Substitutions in a minibinder against a Sulfitobacter ferritin-like protein

The target is a ferritin-like domain-containing protein from Sulfitobacter.

Target sequence: MQVISFNEMYISELQEARSFEAQLIRALPDMIAKAGDPDLKQALKTHQSETRGHLEHVTEILRRHEASLEEHKDHSMERLLSEADKWADMIEDRDQRDAGIIASAQRIEHYEMAVYGTLAAWAKQLGLGEDEKDLRAILTEEQAADKKLTMLAEKEINPSAT

Starting binder sequence: DAAFDAARDELRLYGFSKPDARFRELYDAARANPGDPDFSAFDEEDFDILGVIVDVDSPDGRRFFAKRQAYKRARR

In silico complex, binder last:
């Protein structure tokens, strides 16, 4: 599809965000199952709940714009999740595998933060105050999830893996 | 029933595209034998659907996800 306006850029990027949230929801149960450390497992479960909410919010934004929910699959998330599976399968040691899970999860979080930051800025430029508010709330949750994973890595998981 | 209707609506939200009858089959399979469903009857999307339905923390869930992960590794 040819993108011919800034609004179409915004809608296309939203459609990719919905795609990557749906992909992450599908992948999180496996990631949670592979996590050994109870605090890591709980952090992933909390993020699973947040991800469901993010999907609902992005879906609602798209509906307000009468945009398709079935267009613009996100290929970046597909690759990130594939690499996460590969790393988790390669690493036998539980503590080292947990460190790998955090690394994969933080790559995913930072990708999402980049996208939601862009969407919020574009929504602002387009005068879409309701969208901007929702997108910035999502961004804040992604930032908090990333910070929690950093704390777990530095205080518990990486020390146990070395 | 109301439990199935809620589960189906969530699966639709997650982007799964199976007919309602298939969602019912998978929902019932996950409840009847959650730890060892008949993997020969499932395609890749069916596995993903079951993965969302099955409780990861239950003993049956731990068995399910161990088998699912082995199955995915063998197909990779």
């Amino acid at each position: 599809m040819q993108v011919i306006s800034f609004n179409e850029m915004y809608i296309s990027e939203l459609q990719e965000a919905r795609s990557f949230e749906a992909q992450l929801i599908r992948a999180l149960p496996d990631m949670i199952a592979k996590a050994g450390d109870p605090d890591l497992k709980q952090a992933l479960k909390t993020h699973q709940s947040e991800t469901r909410g993010h999907l609902e919010h992005v879906t609602e934004i798209l509906r307000r714009h009468e945009a398709s929910l079935e267009e613009h699959k996100d290929h970046s998330m597909e690759r990130l999740l594939s690499e996460a599976d590969k790393w988790a399968d390669m690493i036998e040691d539980r503590d080292q595998r947990d460190a790998g899970i955090i690394a994969s999860a933080q790559r995913i979080e930072h990708y999402e933060m980049a996208v939601y930051g862009t969407l919020a800025a574009w929504a602002k430029q387009l005068g879409l105050g309701e969208d901007e508010k929702d997108l910035r709330a999502i961004l804040t949750e992604e930032q908090a999830a990333d910070k929690k994973l950093t704390m777990l890595a530095e205080k518990e998981i990486n020390p146990s893996a070395t | 029933d109301a439990a199935f209707d809620a589960a189906r609506d969530e699966l639709r939200l997650y982007g799964f595209s199976k007919p309602d009858a298939r969602f019912r089959e998978l929902y019932d399979a996950a409840r009847a034998n959650p730890g060892d469903p008949d993997f020969s009857a499932f395609d890749e999307e069916d596995f993903d659907i079951l993965g969302v339905i099955v409780d990861v923390d239950s003993p049956d869930g731990r068995r399910f996800f161990a088998k699912r992960q082995a199955y995915k590794r063998a197909r990779r």

All structures and binding changes here are computed predictions, not measurements.

What is the predicted binding consequence of E45H in the binder? Reduced binding, so the starting design remains the template, the best design so far, on which each candidate is built. Position 45 lies in the binder's third helix, and neither glutamate nor histidine makes lasting contact with the target. The substitution removes a negative charge, but the contacts do not explain the loss.

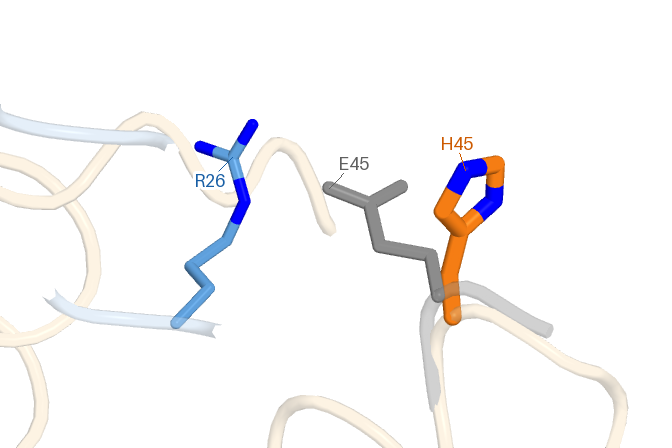
Binder substitution E45H near target R26, with the old side chain in gray, the new one in orange and target residues in blue. In every panel, a dashed line is a polar contact in that particular model; the text goes by what most predictions agree on, which may be fewer bonds.

Does the K72R candidate retain, exceed or fall short of the template's predicted binding? It roughly retains it, and lysine stays. From the binder's fourth helix, either side chain forms salt bridges with target D30 and D85, so these acids seem to accept both forms of positive charge. The candidate also brings binder D48 close to the like-charged target D30.

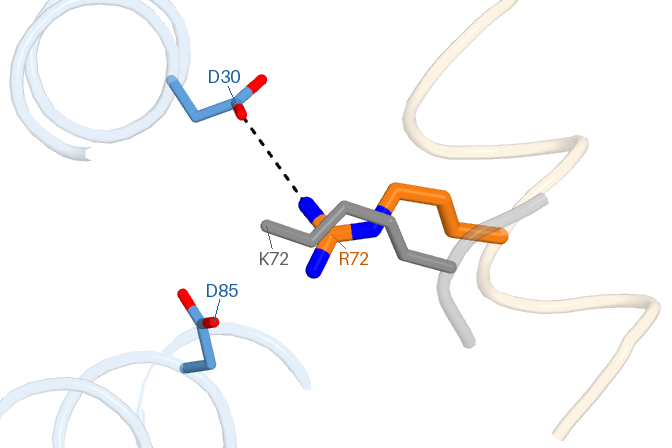
K72R with target D30 and D85.

Would you keep V56L or drop it? Drop it, as predicted binding suffers. V56, in a binder loop, rests against target I32 and A33. Leucine still meets I32 but loses A33, and a salt bridge gained between binder R76 and target D85 does not compensate. The compact valine probably fits this hydrophobic patch better than a longer side chain.

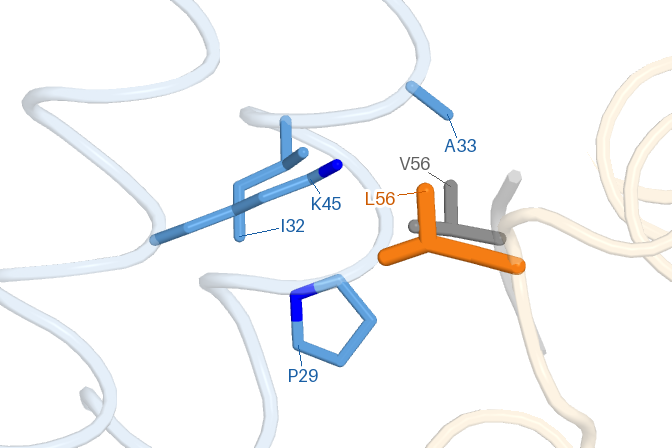
V56L with target P29, I32, A33 and K45.

Does F16D sacrifice predicted binding strength? Yes, a great deal of it, and F16 stays. This phenylalanine, in the loop after the binder's first helix, lies against target R26. Aspartate might look like a natural partner for arginine, yet the candidate cannot be placed on the target with confidence. A short acid apparently cannot replace the broad surface of the ring.

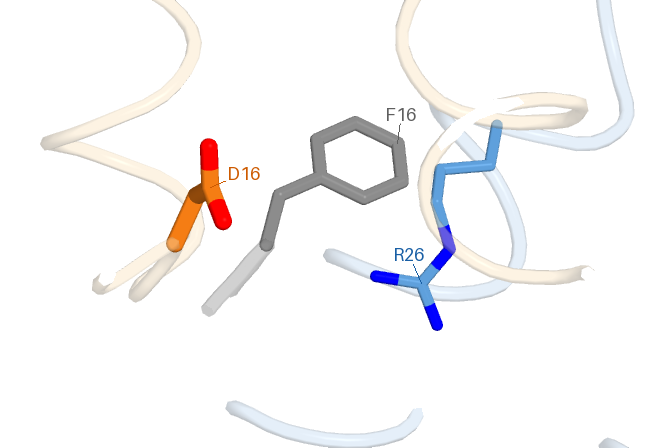
F16D with target R26.

How is V56R expected to affect binding? It reduces it sharply and is discarded. Valine's contact with target I32 and A33 gives way to a complex too uncertain to interpret. Arginine is long and charged, which plausibly clashes with a small nonpolar site that has target K45 nearby.

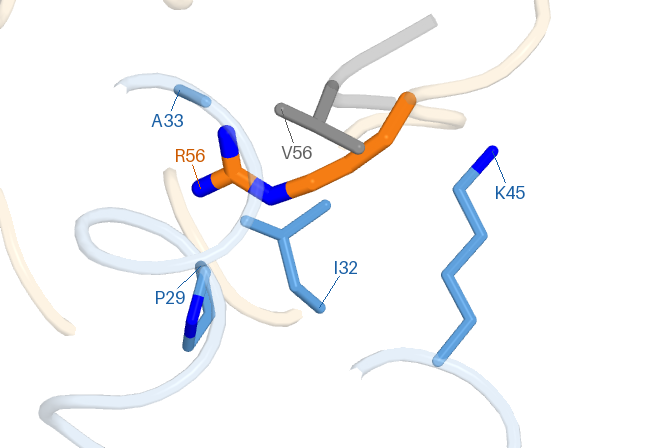
V56R with target P29, I32, A33 and K45.

Where does F16V stand against the template in predicted binding? It falls far short and is dropped. As with aspartate, no reliable bound arrangement emerges. Valine is hydrophobic, so that property alone is not enough here. It is probably too short to cover target R26 as phenylalanine does.

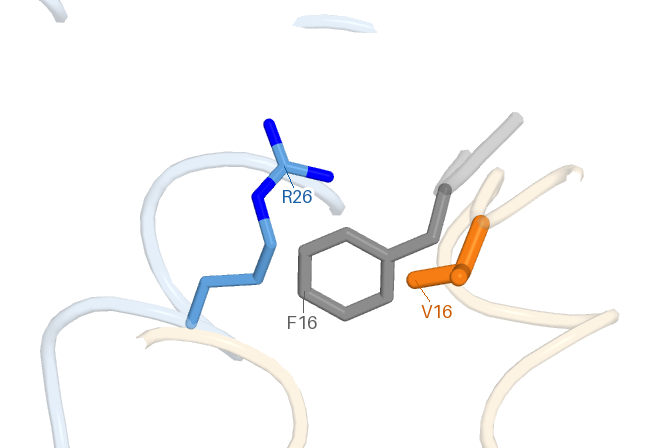
F16V with target R26.

Should K72Y be kept or dropped? Dropped, because modelled binding weakens. The lysine's salt bridges to target D30 and D85 vanish, and tyrosine finds no stable partner. Binder R68 also stops nestling against D30. Since arginine was tolerated at position 72, positive charge looks like the feature that matters.

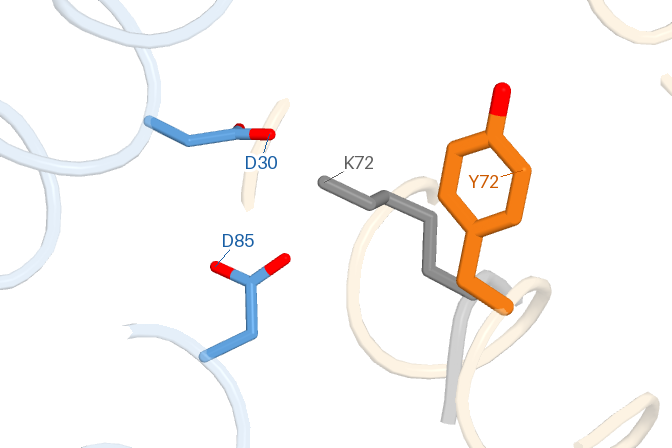
K72Y with target D30 and D85.

Does R73K cost any binding strength? No, predicted strength is about the same, and the template keeps its arginine. R73, in the binder's fourth helix, forms a salt bridge with target D89, whereas lysine only grazes that residue. A positive charge in the vicinity may be sufficient without a close pairing.

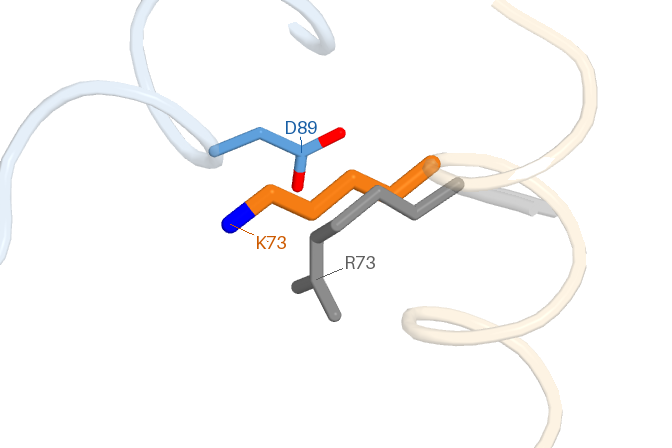
R73K with target D89.

What does F16L do to predicted binding? It lowers it, so phenylalanine stays. Leucine does preserve the contact with target R26, and salt bridges appear from binder D48 to R26 and from binder R76 to target D85, while binder L13 loses touch with target E56. The setback is milder than with valine or aspartate. This suggests that hydrophobic reach helps, but that a flat aromatic ring, which can stack against arginine, serves better.

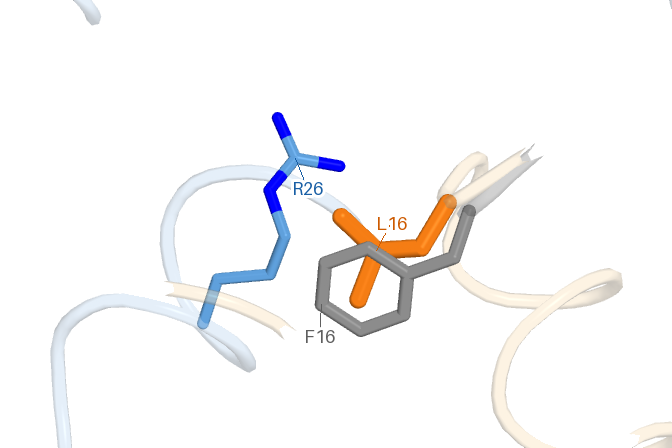
F16L with target R26.

Does R12K match, surpass or trail the template? It about matches it in predicted binding and is not carried forward. Position 12 is in the binder's first helix, where neither arginine nor lysine engages the target consistently. The charge is conserved, and there is no contact to lose.

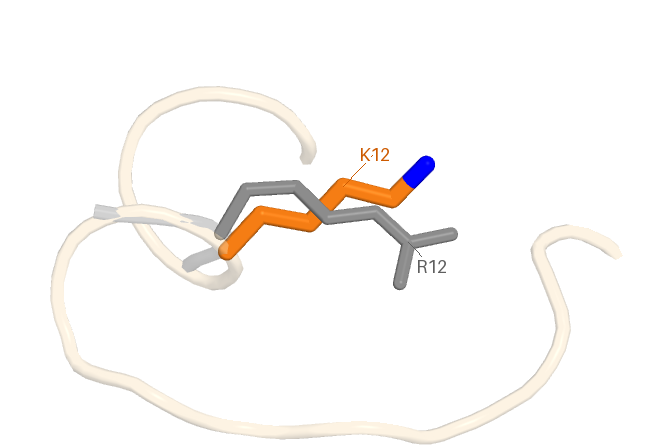
R12K, with no target residue near enough to be drawn.

Would you keep or drop A29L? Keep it, because predicted binding improves, and this candidate becomes the template. Neither alanine nor leucine at this position in the binder's second helix holds a contact with the target. The changes come elsewhere: binder V52 now leans on target I25, and binder D57 gains a salt bridge with target K41. The larger side chain may adjust the binder's own packing and so shift its binding face, though that is only an inference.

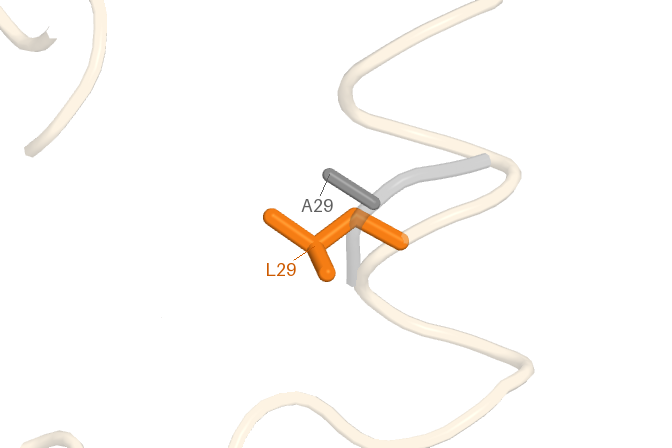
A29L, with no target residue near enough to be drawn.

Does V52Q give up binding strength? No, computed strength is essentially preserved, and valine remains. Glutamine, in the binder's third helix, maintains valine's contact with target I25 and adds hydrogen bonds to the I25 backbone and to target R52. These bring no clear benefit, perhaps because they only repay the cost of taking a polar group out of water.

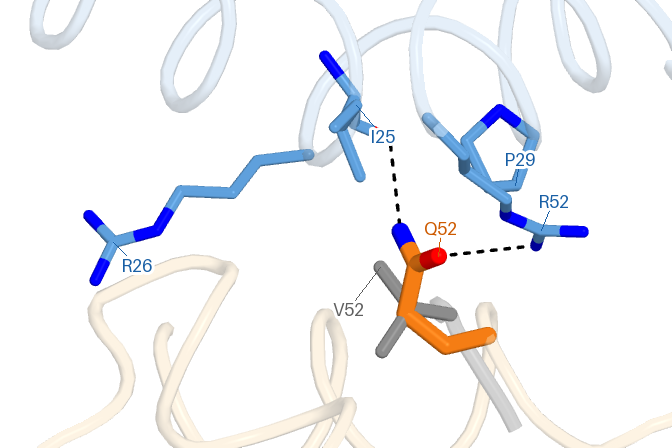
V52Q with target I25, R26, P29 and R52.

What is the expected effect of R76F on binding? Binding is reduced, and the substitution is set aside. R76, at the binder's C-terminus, lies against target D85 and forms a salt bridge with target D89. Phenylalanine sustains neither interaction. This acidic surface seems to offer little to an uncharged ring.

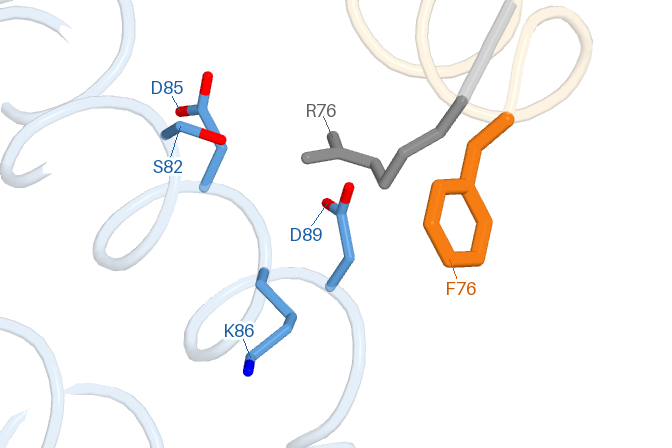
R76F with target S82, D85, K86 and D89.

Does R73Y retain, exceed or fall short of the template's binding? It is predicted to fall short, so R73 stays. The salt bridge to target D89 is lost, and tyrosine forms no lasting contact in its place. Lysine was tolerated despite hardly reaching D89, which points to the missing charge as the likelier cause.

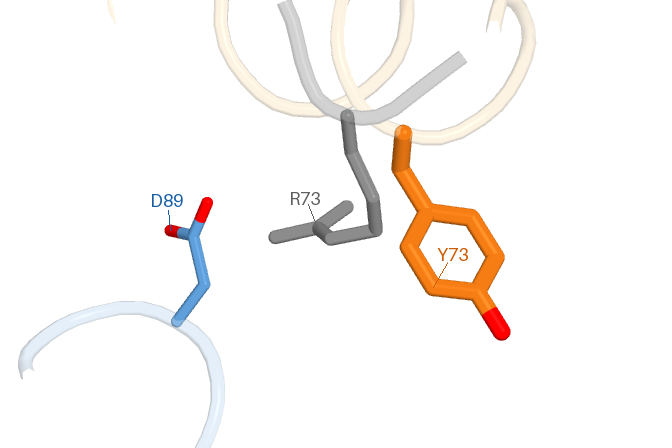
R73Y with target D89.

Is Q69D one to keep or to drop? Either would do, as predicted binding hardly shifts, and the template keeps Q69. This glutamine in the binder's fourth helix rests against target K34. Aspartate turns that contact into a salt bridge, while binder V52 loses its contact with target I25. The changes may offset each other, or an exposed ion pair may simply be worth little here.

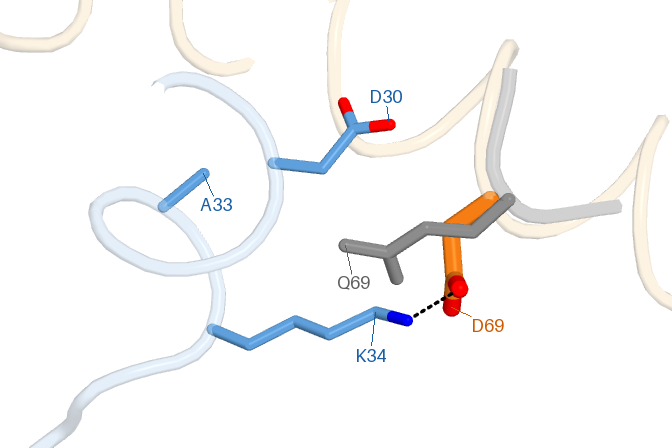
Q69D with target D30, A33 and K34.

Does L13I sacrifice binding strength? Yes, according to the prediction, and leucine is retained. L13, in the binder's first helix, sits against target L55, E56 and T59. Of these, isoleucine holds only L55, although it adds a backbone hydrogen bond with target R18. The contacts that arrived with A29L, binder V52 to target I25 and binder D57 to target K41, also disappear. The side chains are the same size, so shape is the probable issue: isoleucine branches closer to the backbone.

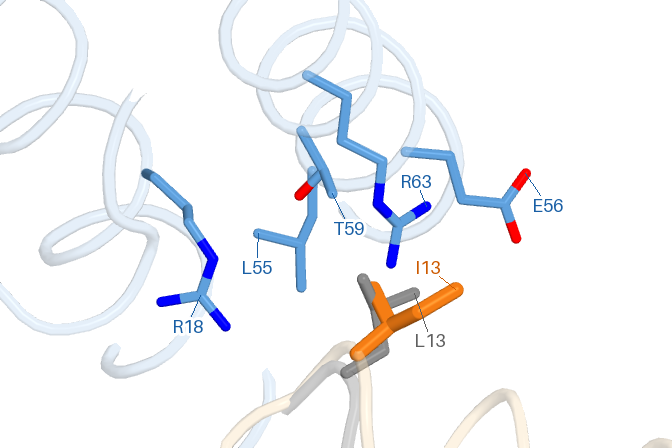
L13I with target R18, L55, E56, T59 and R63.

What is the predicted binding consequence of R68K? Enhanced binding, and the candidate becomes the template, now carrying A29L/R68K. In the binder's fourth helix, lysine lies against target D30 and forms a salt bridge with it, just as arginine did. Elsewhere the changes look unfavorable. Like charges draw together, binder D48 with target D30 and binder K72 with target K34. Binder G15 loses its backbone hydrogen bond to target R26, and binder V52 slips away from target I25. The contacts do not account for the improvement.

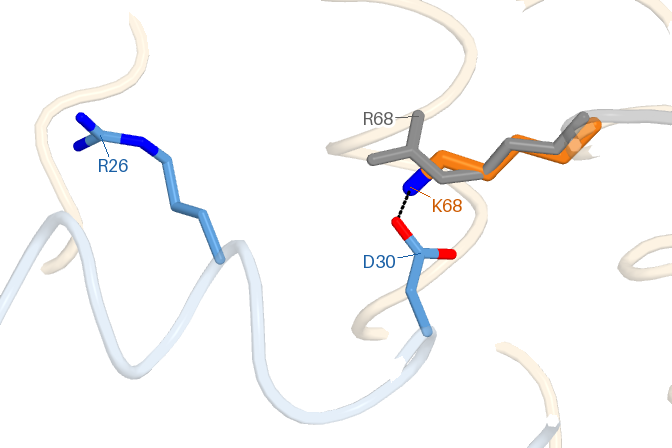
R68K with target R26 and D30.

How does L13W compare with the template? Its modelled binding falls short, and it is dropped. In this template, binder L13 contacts target L55 and T59. Tryptophan keeps L55 but trades T59 for E56, and neighboring binder Y14 no longer lies against target R52. The bulky ring may disturb that neighbor. Both replacements tried at position 13 lose T59, consistent with a site that suits leucine's shape.

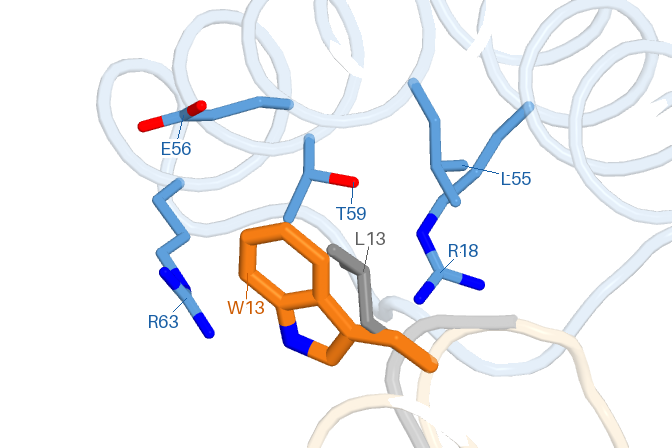
L13W with target R18, L55, E56, T59 and R63.

Would you keep or drop V52Q on the A29L/R68K template? It makes little difference to predicted binding, so valine stays. Here valine only brushes target I25, R26, P29 and R52, while glutamine hydrogen bonds to the I25 backbone. As before, the added polar contact yields no evident gain.

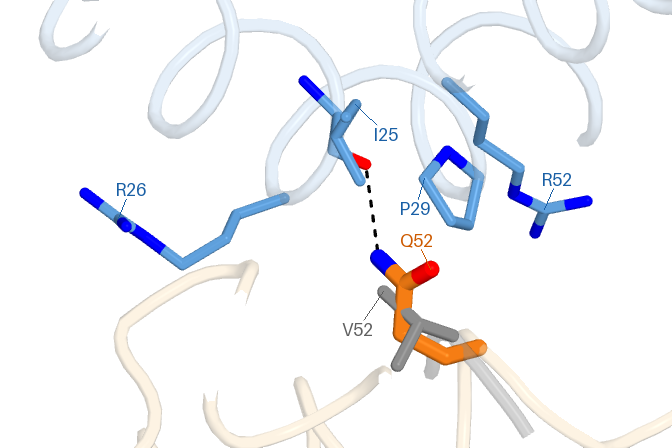
V52Q with target I25, R26, P29 and R52.

The best design overall is A29L/R68K, which is predicted to bind far better than the starting design and has a confidently modelled interface.

Final binder sequence: DAAFDAARDELRLYGFSKPDARFRELYDLARANPGDPDFSAFDEEDFDILGVIVDVDSPDGRRFFAKKQAYKRARR

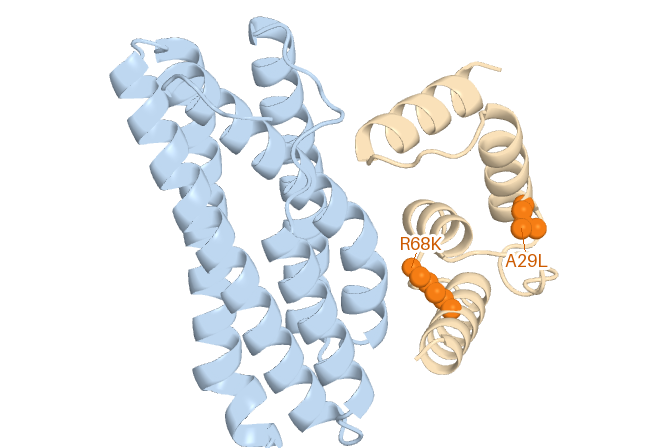
The whole final complex, with the target in pale blue, the binder in pale orange and the side chains that differ from the start as orange spheres.

What does this target want from a binder? The predictions favor closely fitted hydrophobic side chains: leucine at binder position 13 against target L55 and T59, phenylalanine at 16 against target R26, and valine at 56 against target I32 and A33. Binder Y14 contacts target I25, R52 and L55 and hydrogen bonds with R26 and R52. Binder F65 covers target P29, D30 and A33, and binder D57 pairs with target K45. These last positions were never varied, so their preferences are untested.

Facing target D30, D85 and D89, the predictions favor positive charge at binder positions 68, 72, 73 and 76. Lysine does better than arginine at 68, while either serves at 72 and 73. Away from direct contact, leucine is preferred to alanine at binder position 29, and glutamate to histidine at 45. Added polar contacts at 52 and 69 bring no clear predicted gain. The substitutions to avoid are smaller side chains at 16, longer or charged ones at 56, isoleucine or tryptophan at 13, and aromatic rings in place of the basic residues at 72, 73 and 76.